# Fitting a minibinder to an SprA-related protein

How can a small protein cover nonpolar side chains while also satisfying nearby charges and backbone groups? This site on the SprA-related family protein from Denitratisoma sp. DHT3 poses that problem for a 64-residue minibinder. All structures and binding outcomes here are computed, and none is measured in an experiment.

Target, possibly one domain of the protein: MTRDQLASTLPQGQGSGKQSPTAKELSPEQQRQVRELQQIDRAVRAHEQAHITAGRGVVTSGANFSYAYGPDGKQYAVGGEVSIDTSAERKPEANIDKGRRIQVAALAPADPSPQDHRVAAIGAGLEEQGYLDLERQRLVAMDQGDPPAQPPSAATTAVQSGQDDRQRQVARAYEAAPTESGGGFSRFA

Starting binder: QSSPFFTPKVREELSKFPPEEREVMERAMDENSFPPEMYDLDNEEDAKRMVEVLHMYYQSLKKQ

Structure prediction before any mutation:
Amino acid sequence: MTRDQLASTLPQGQGSGKQSPTAKELSPEQQRQVRELQQIDRAVRAHEQAHITAGRGVVTSGANFSYAYGPDGKQYAVGGEVSIDTSAERKPEANIDKGRRIQVAALAPADPSPQDHRVAAIGAGLEEQGYLDLERQRLVAMDQGDPPAQPPSAATTAVQSGQDDRQRQVARAYEAAPTESGGGFSRFA
Amino acid sequence: QSSPFFTPKVREELSKFPPEEREVMERAMDENSFPPEMYDLDNEEDAKRMVEVLHMYYQSLKKQ
Repeated sequence: MTRDQLASTLPQGQGSGKQSPTAKELSPEQQRQVRELQQIDRAVRAHEQAHITAGRGVVTSGANFSYAYGPDGKQYAVGGEVSIDTSAERKPEANIDKGRRIQVAALAPADPSPQDHRVAAIGAGLEEQGYLDLERQRLVAMDQGDPPAQPPSAATTAVQSGQDDRQRQVARAYEAAPTESGGGFSRFA
Repeated sequence: QSSPFFTPKVREELSKFPPEEREVMERAMDENSFPPEMYDLDNEEDAKRMVEVLHMYYQSLKKQ
């Protein structure tokens, strides 16, 4: 475990206003609050770690935690975030790949936050834009007599795997996605 | 403002705090991965516990 899990090794009596209020004098209610904060701390850390573990290549920071002090004077993580690079790439194939990675990273936790769903939607948009750009390139190449580049395998997989996987990822977002708009944020994002 | 985590039970609990505290607590809910997955926010006791944790967070911000 990290140094945070060994809070008993922290300096005692550091002469600041942050000392625990006579550390062993917690009321039963305060002890219950500490136990709840410990559970929250574990859940928050696991949530952010899921983003980091799943987010190879798009996660740009470690976890940044928001802390609360318990009645024991110790800090507990009660919220958190990770930075995910949602910037567009120049090549369409890179946007497809990156858009998929962003979606996986954002939705990795068991219960993604509203912000996680917003990030996943951005990733879906990059993926969609990549497919549209490849189709545009294919049409231009056919018009000039060149053989088109091979379509990305995801387009072939989508025909066989059905819409459920993509729709489930987007349908879990609380954001209302525009439907039926061709170039807009469609439900196939 | 409007988030799926702001259930009627959560709003009832938040209403017990002064407006300036509520604004900070509501913003924290909306901007962070907060609250954890361990709450059923339609349950009165879970809403109370979550809002209590939000208030502890608010108080901790004031110590900075």

Each step makes substitutions in the parent sequence, the best binder so far.

## Step 1: Ser3 to Tyr, Val53 to Asn

Binder Ser3 grazes target Pro114, while Val53 rests against target Leu37, Ile40 and Val78. How do a ring and an amide fare?

Prediction: Predicted affinity is far lower, and no reliable pose emerges. An amide may suit this nonpolar patch poorly, though Tyr3 could also be responsible.

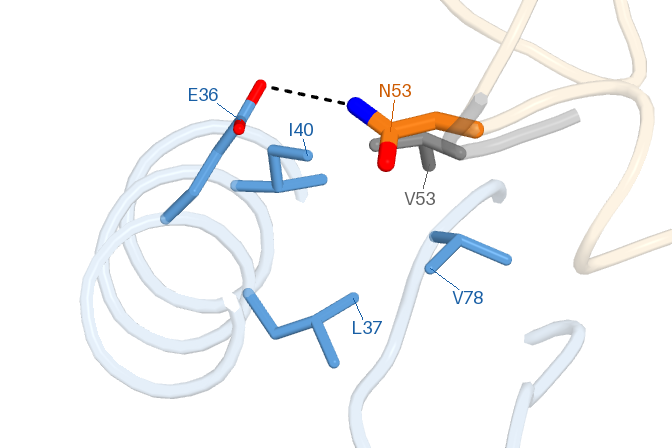
Val53 to Asn, old side chain gray and new orange, with target Leu37, Ile40 and Val78 in blue. Dashes in these pictures mark polar contacts in a single prediction; the text goes by what most predictions agree on, which may be fewer bonds.

## Step 2: Arg49 to Glu, Val53 to Ile

Binder Arg49 touches target Glu36, and Val53 occupies the nonpolar patch. What follows from reversing one's charge and enlarging the other?

Prediction: The variant has much lower predicted affinity and no dependable placement. Repulsion from target Glu36 is plausible, as is crowding by the isoleucine.

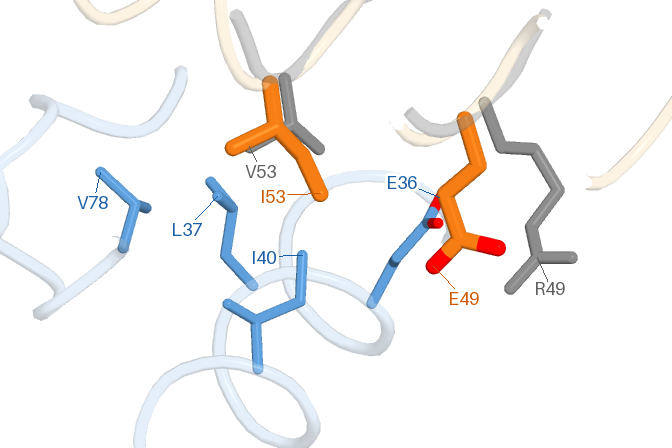
Val53 to Ile and Arg49 to Glu, overlaid on the earlier pose, near target Glu36 and Ile40.

## Step 3: Arg49 to Met, Lys63 to Tyr

Binder Arg49 and Lys63 meet target Glu36 and Tyr69, respectively. What happens without their positive charges?

Prediction: Affinity is predicted to be far lower, with the pose uncertain. Losing attraction to target Glu36 may contribute.

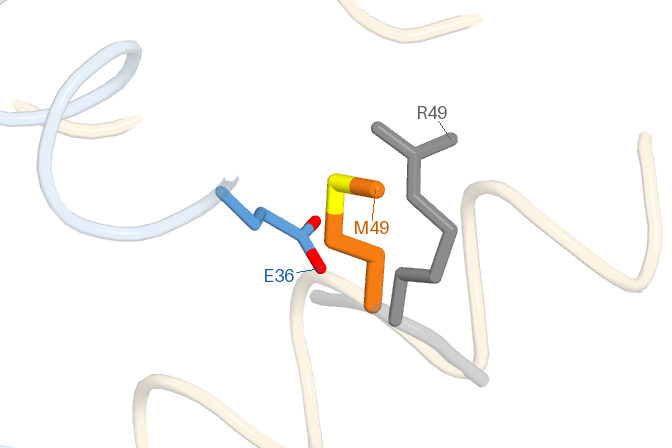
Arg49 to Met, overlaid on the earlier pose, beside target Glu36.

## Step 4: Glu37 to His, Arg49 to Met

Binder Glu37 hydrogen-bonds to target His47 and touches Asp111, while binder Arg49 adjoins target Glu36. What does replacing both do?

Prediction: Again, predicted affinity is much lower and placement unreliable. Arginine loss, shared with steps 2 and 3, is the likely cause, though not isolated.

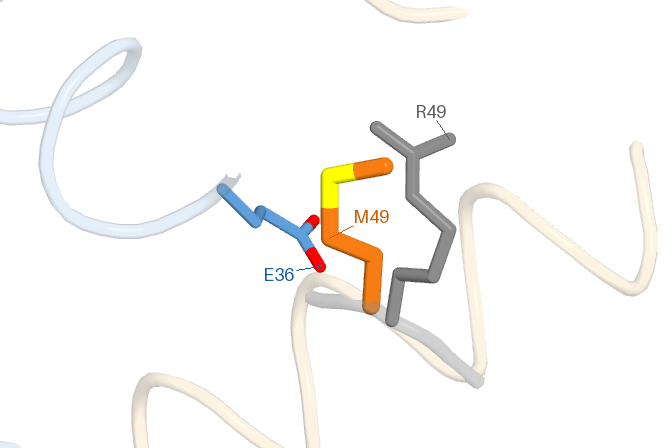
Arg49 to Met and target Glu36, with the variant laid onto the earlier pose.

## Step 5: Pro36 to Met, Ser60 to Thr

Binder Pro36 has no steady partner; Ser60 touches target Ala68 and hydrogen-bonds to the Tyr69 backbone. How do the replacements compare?

Prediction: Predicted affinity is far higher, and both substitutions enter the parent sequence. Thr60 keeps the bond and contacts target Tyr67, Ala68 and Tyr69, suggesting a useful extra methyl group. Met36 finds no steady contact but may help by freeing the loop.

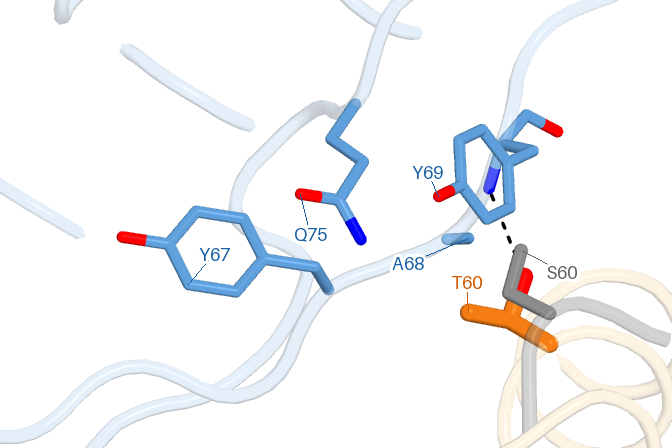
Ser60 to Thr beside target Tyr67, Ala68 and Tyr69.

## Step 6: Ser33 to Arg, Glu37 to Pro

Binder Ser33 touches target His47 and hydrogen-bonds to Glu48 and the Gly80 backbone; binder Glu37 adjoins target Asp111. How does the loop respond?

Prediction: Much lower predicted affinity results. The pose shifts, Arg33 hydrogen-bonds to target Ser66, and binder Asp30 loses its salt bridge to target Arg118. Arginine may be too large here, while Pro37, still against target Asp111, may constrain the loop.

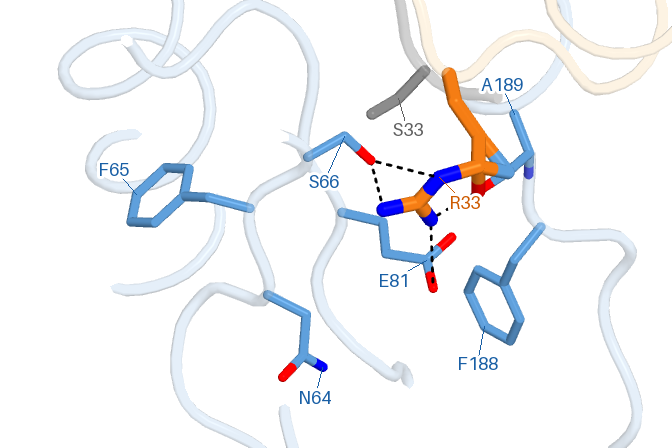
Ser33 to Arg near target Ser66, with the old binder overlaid on the new pose.

## Step 7: Ala28 to Phe, Lys63 to Gln

Neither Ala28, in the binder's second helix, nor Lys63, in its third, now touches the target steadily. Does changing them matter?

Prediction: Predicted affinity is higher, and both are carried forward. Phe28 reaches target Ser66, Val78 and Gly79, and Gln63 meets target Tyr69. Covering more strand surface probably helps, though the contributions are inseparable.

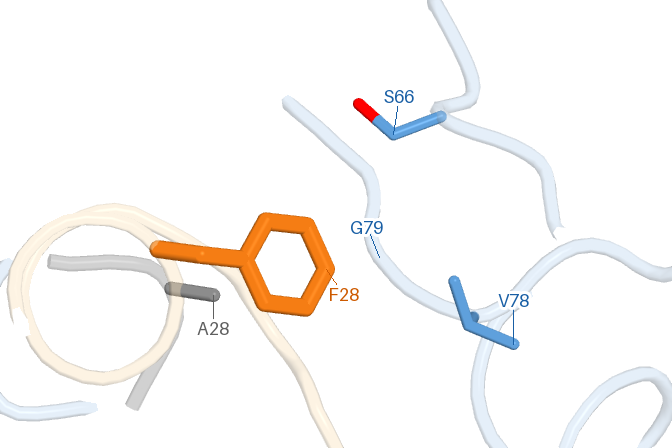
Ala28 to Phe with target Ser66, Val78 and Gly79.

## Step 8: Glu37 to His, Val53 to Asn

Binder Glu37 lies near like-charged target Asp111, and Val53 contacts target Leu37 and Ile40. What does this pairing bring?

Prediction: Predicted affinity is about the same, so the parent sequence stays. His37 touches target Asp111, and Asn53 retains target Ile40. Unlike in step 1, asparagine is tolerated, perhaps because the accompanying substitution or surrounding interface differs.

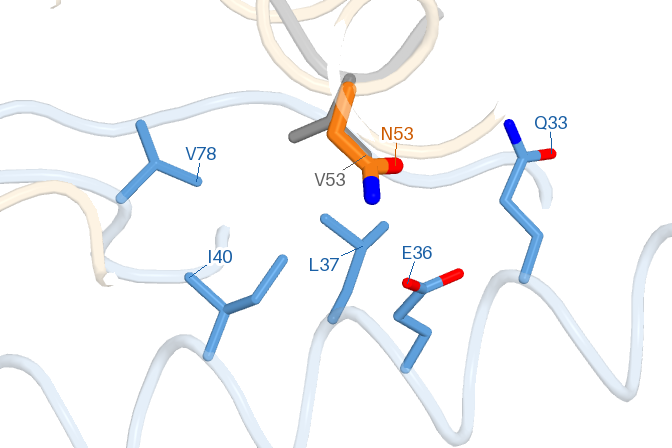
Val53 to Asn near target Leu37, Ile40 and Val78.

## Step 9: Phe34 to Gln, Glu52 to Pro

Binder Phe34 covers target Ile40 and Val78, while Glu52 brushes target Gln33. What do glutamine and proline do here?

Prediction: This pair gives lower predicted affinity. Gln34 contacts target Ala43 and Val44 instead and hydrogen-bonds to target Asp111; Pro52 has no steady partner. Lost aromatic packing or a proline-strained helix could explain the drop.

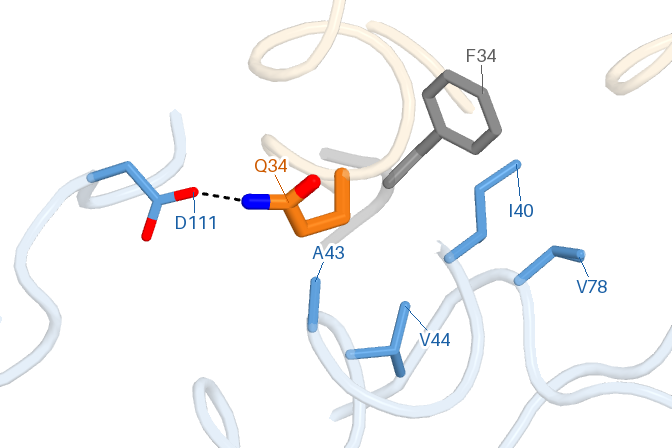
Phe34 to Gln among target Ile40, Val44, Val78 and Asp111.

## Step 10: Phe5 to Tyr, Asn32 to Thr

Binder Phe5 rests on target Pro114; Asn32 touches target Gly79 and hydrogen-bonds to the Gly80 backbone. How do these loop substitutions fare?

Prediction: Affinity is predicted to be higher, making this the parent sequence. Both packing contacts persist. Thr32 lacks the hydrogen bond, but binder Ser33 gains a backbone-to-backbone bond with target Gly80, so the loop may sit better.

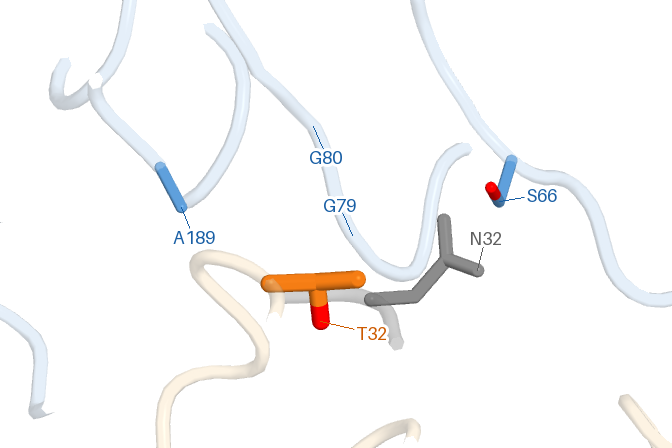
Asn32 to Thr beside target Gly79 and Gly80.

## Step 11: Phe34 to Arg, Arg49 to Lys

Binder Phe34 lies against target Val78, and Arg49 forms a salt bridge with target Glu36. What if one gains a charge and the other shortens?

Prediction: Predicted affinity is far lower. Arg34 pairs with target Asp111 and touches target Val44, while Lys49 sits by like-charged target Arg32. The new salt bridge apparently cannot offset the lost contacts.

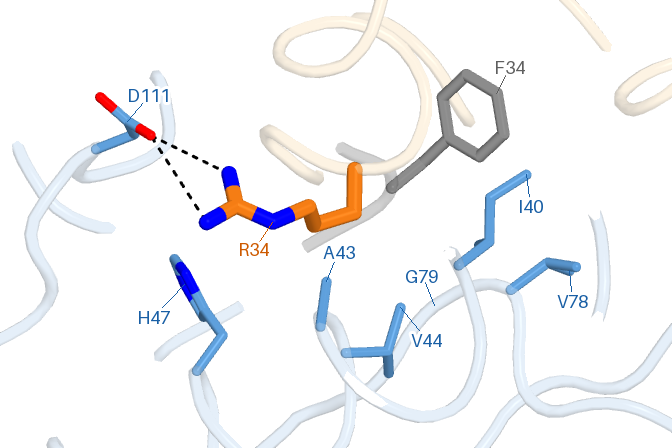
Phe34 to Arg with target Val44, Val78 and Asp111.

## Step 12: Ser33 to Lys, Pro35 to Met

Binder Ser33 bonds to target Glu48 and Gly80, while Pro35 nestles against target Ile40, Ala43 and Val44. What do longer side chains bring?

Prediction: They give much lower predicted affinity. In a shifted pose, Lys33 approaches target Gln115 and positively charged Arg118, and Met35 meets target Ile40 and Val78. The loop's fit probably depends on compact residues.

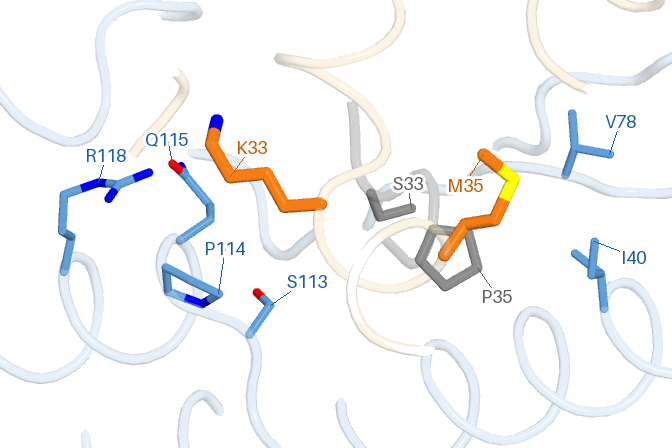
Ser33 to Lys and Pro35 to Met near target Ile40 and Arg118, with the old binder overlaid on the new pose.

## Step 13: Phe34 to Ser, Val53 to Thr

Binder Phe34 and Val53 contact target Val78 and Ile40, respectively. How do hydroxyl-bearing replacements compare?

Prediction: Predicted affinity ends up far lower. The binder moves, placing Ser34 against target Val44 and His47, and Thr53 against target Ile40 and Val78. Together with steps 9 and 11, this suggests that the ring helps position the loop.

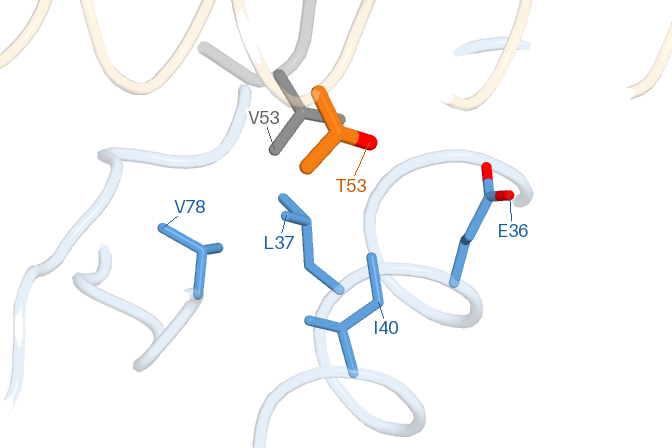
Val53 to Thr near target Ile40 and Val78.

## Step 14: Glu37 to Gly, Tyr57 to Phe

Binder Glu37 adjoins target Asp111, and Tyr57 covers target Ser66 and Val78. What does trimming both do?

Prediction: Predicted affinity hardly changes, and neither substitution is kept. Gly37 only grazes target Asp111, while Phe57 preserves the ring's contacts, suggesting that the hydroxyl is dispensable.

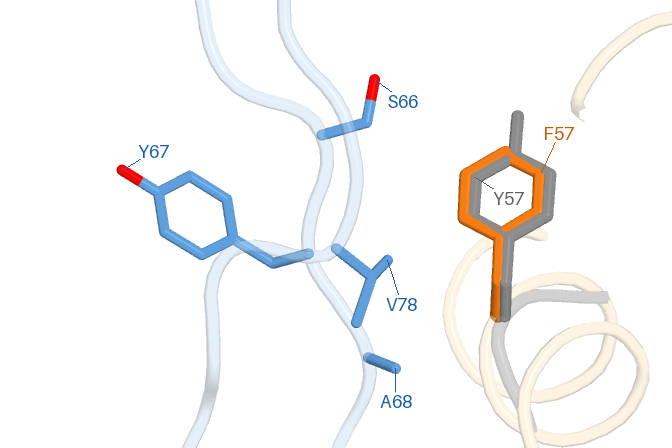
Tyr57 to Phe beside target Ser66 and Val78.

## Step 15: Tyr5 to Phe, Glu37 to Asp

Binder Tyr5 touches target Pro114, and Glu37 remains near target Asp111. What follows from restoring phenylalanine and shortening the acid?

Prediction: With predicted affinity about level, the parent sequence stands. Both contacts persist, hinting that Thr32 matters more than Tyr5 in step 10.

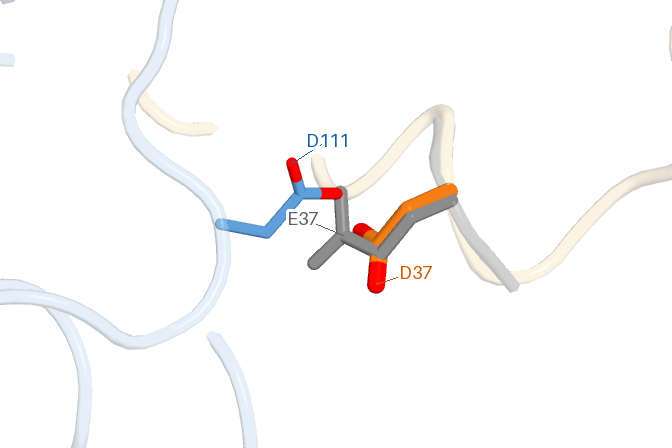
Glu37 to Asp beside target Asp111.

## Step 16: Glu37 to His, Gln59 to Trp

Binder Glu37 faces the negative charge of target Asp111, while Gln59 has no steady partner. What do two rings change?

Prediction: Predicted affinity is similar, so neither is retained. His37 hydrogen-bonds to target Asp111, and Trp59 makes no lasting contact. The contacts do not explain why replacing repulsion with a bond brings no gain.

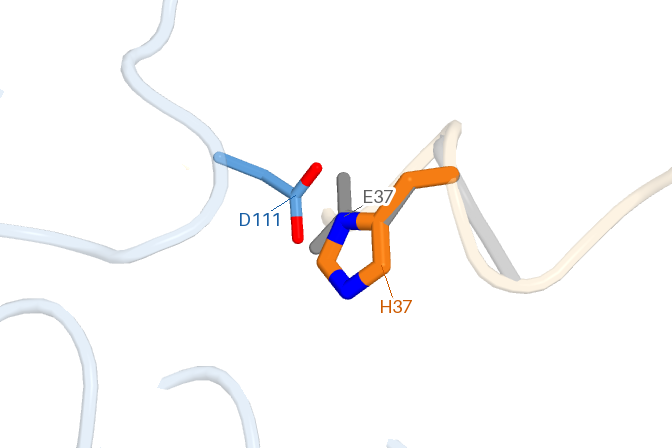
Glu37 to His beside target Asp111.

## Step 17: Glu31 to Ile, Glu37 to Asp

Binder Glu31 skims target Gln115, Arg118 and Ala189, and Glu37 borders target Asp111. How do a hydrocarbon and a shorter acid fare?

Prediction: Predicted affinity is essentially unchanged, and the parent sequence remains. Both replacements keep the same neighbors, suggesting that these positions are peripheral.

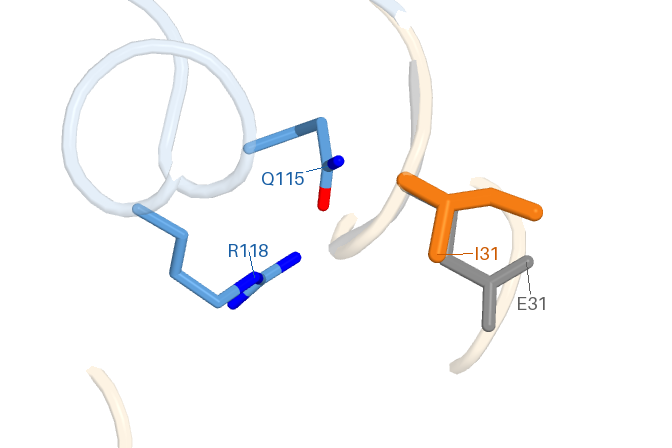
Glu31 to Ile near target Gln115 and Arg118.

## What this target wants

The best design combines steps 5, 7 and 10 and has far higher predicted affinity than the starting binder, with a confidently modelled interface.

Final binder: QSSPYFTPKVREELSKFPPEEREVMERFMDETSFPMEMYDLDNEEDAKRMVEVLHMYYQTLKQQ

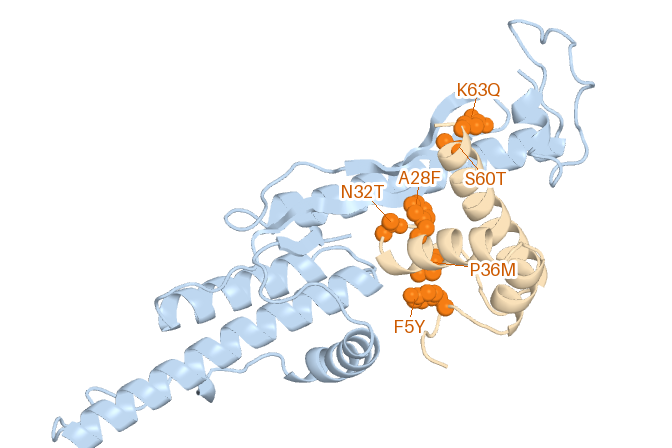
The final complex, target pale blue and binder pale orange, with side chains that differ from the start as orange spheres.

The predictions favor aromatic binder residues at 28, 34 and 57 around target Val78, and compact Pro35 against target Ile40, Ala43 and Val44. They also favor small hydroxyl-bearing residues along the target's strands: binder Thr32 beside Gly79, Ser33 bonded to target Glu48 and Gly80, and Thr60 bonded to the target's Tyr69 backbone. Binder Asp30 and Arg49 add salt bridges to target Arg118 and Glu36, respectively.

Binder position 37 accepts varied side chains, while tolerance at 53, against target Ile40, seems to depend on context. Because substitutions come in pairs, individual preferences remain inferences. Within that limit, the predictions argue against long, positively charged residues at binder position 33, polar replacements for Phe34, and giving up Arg49.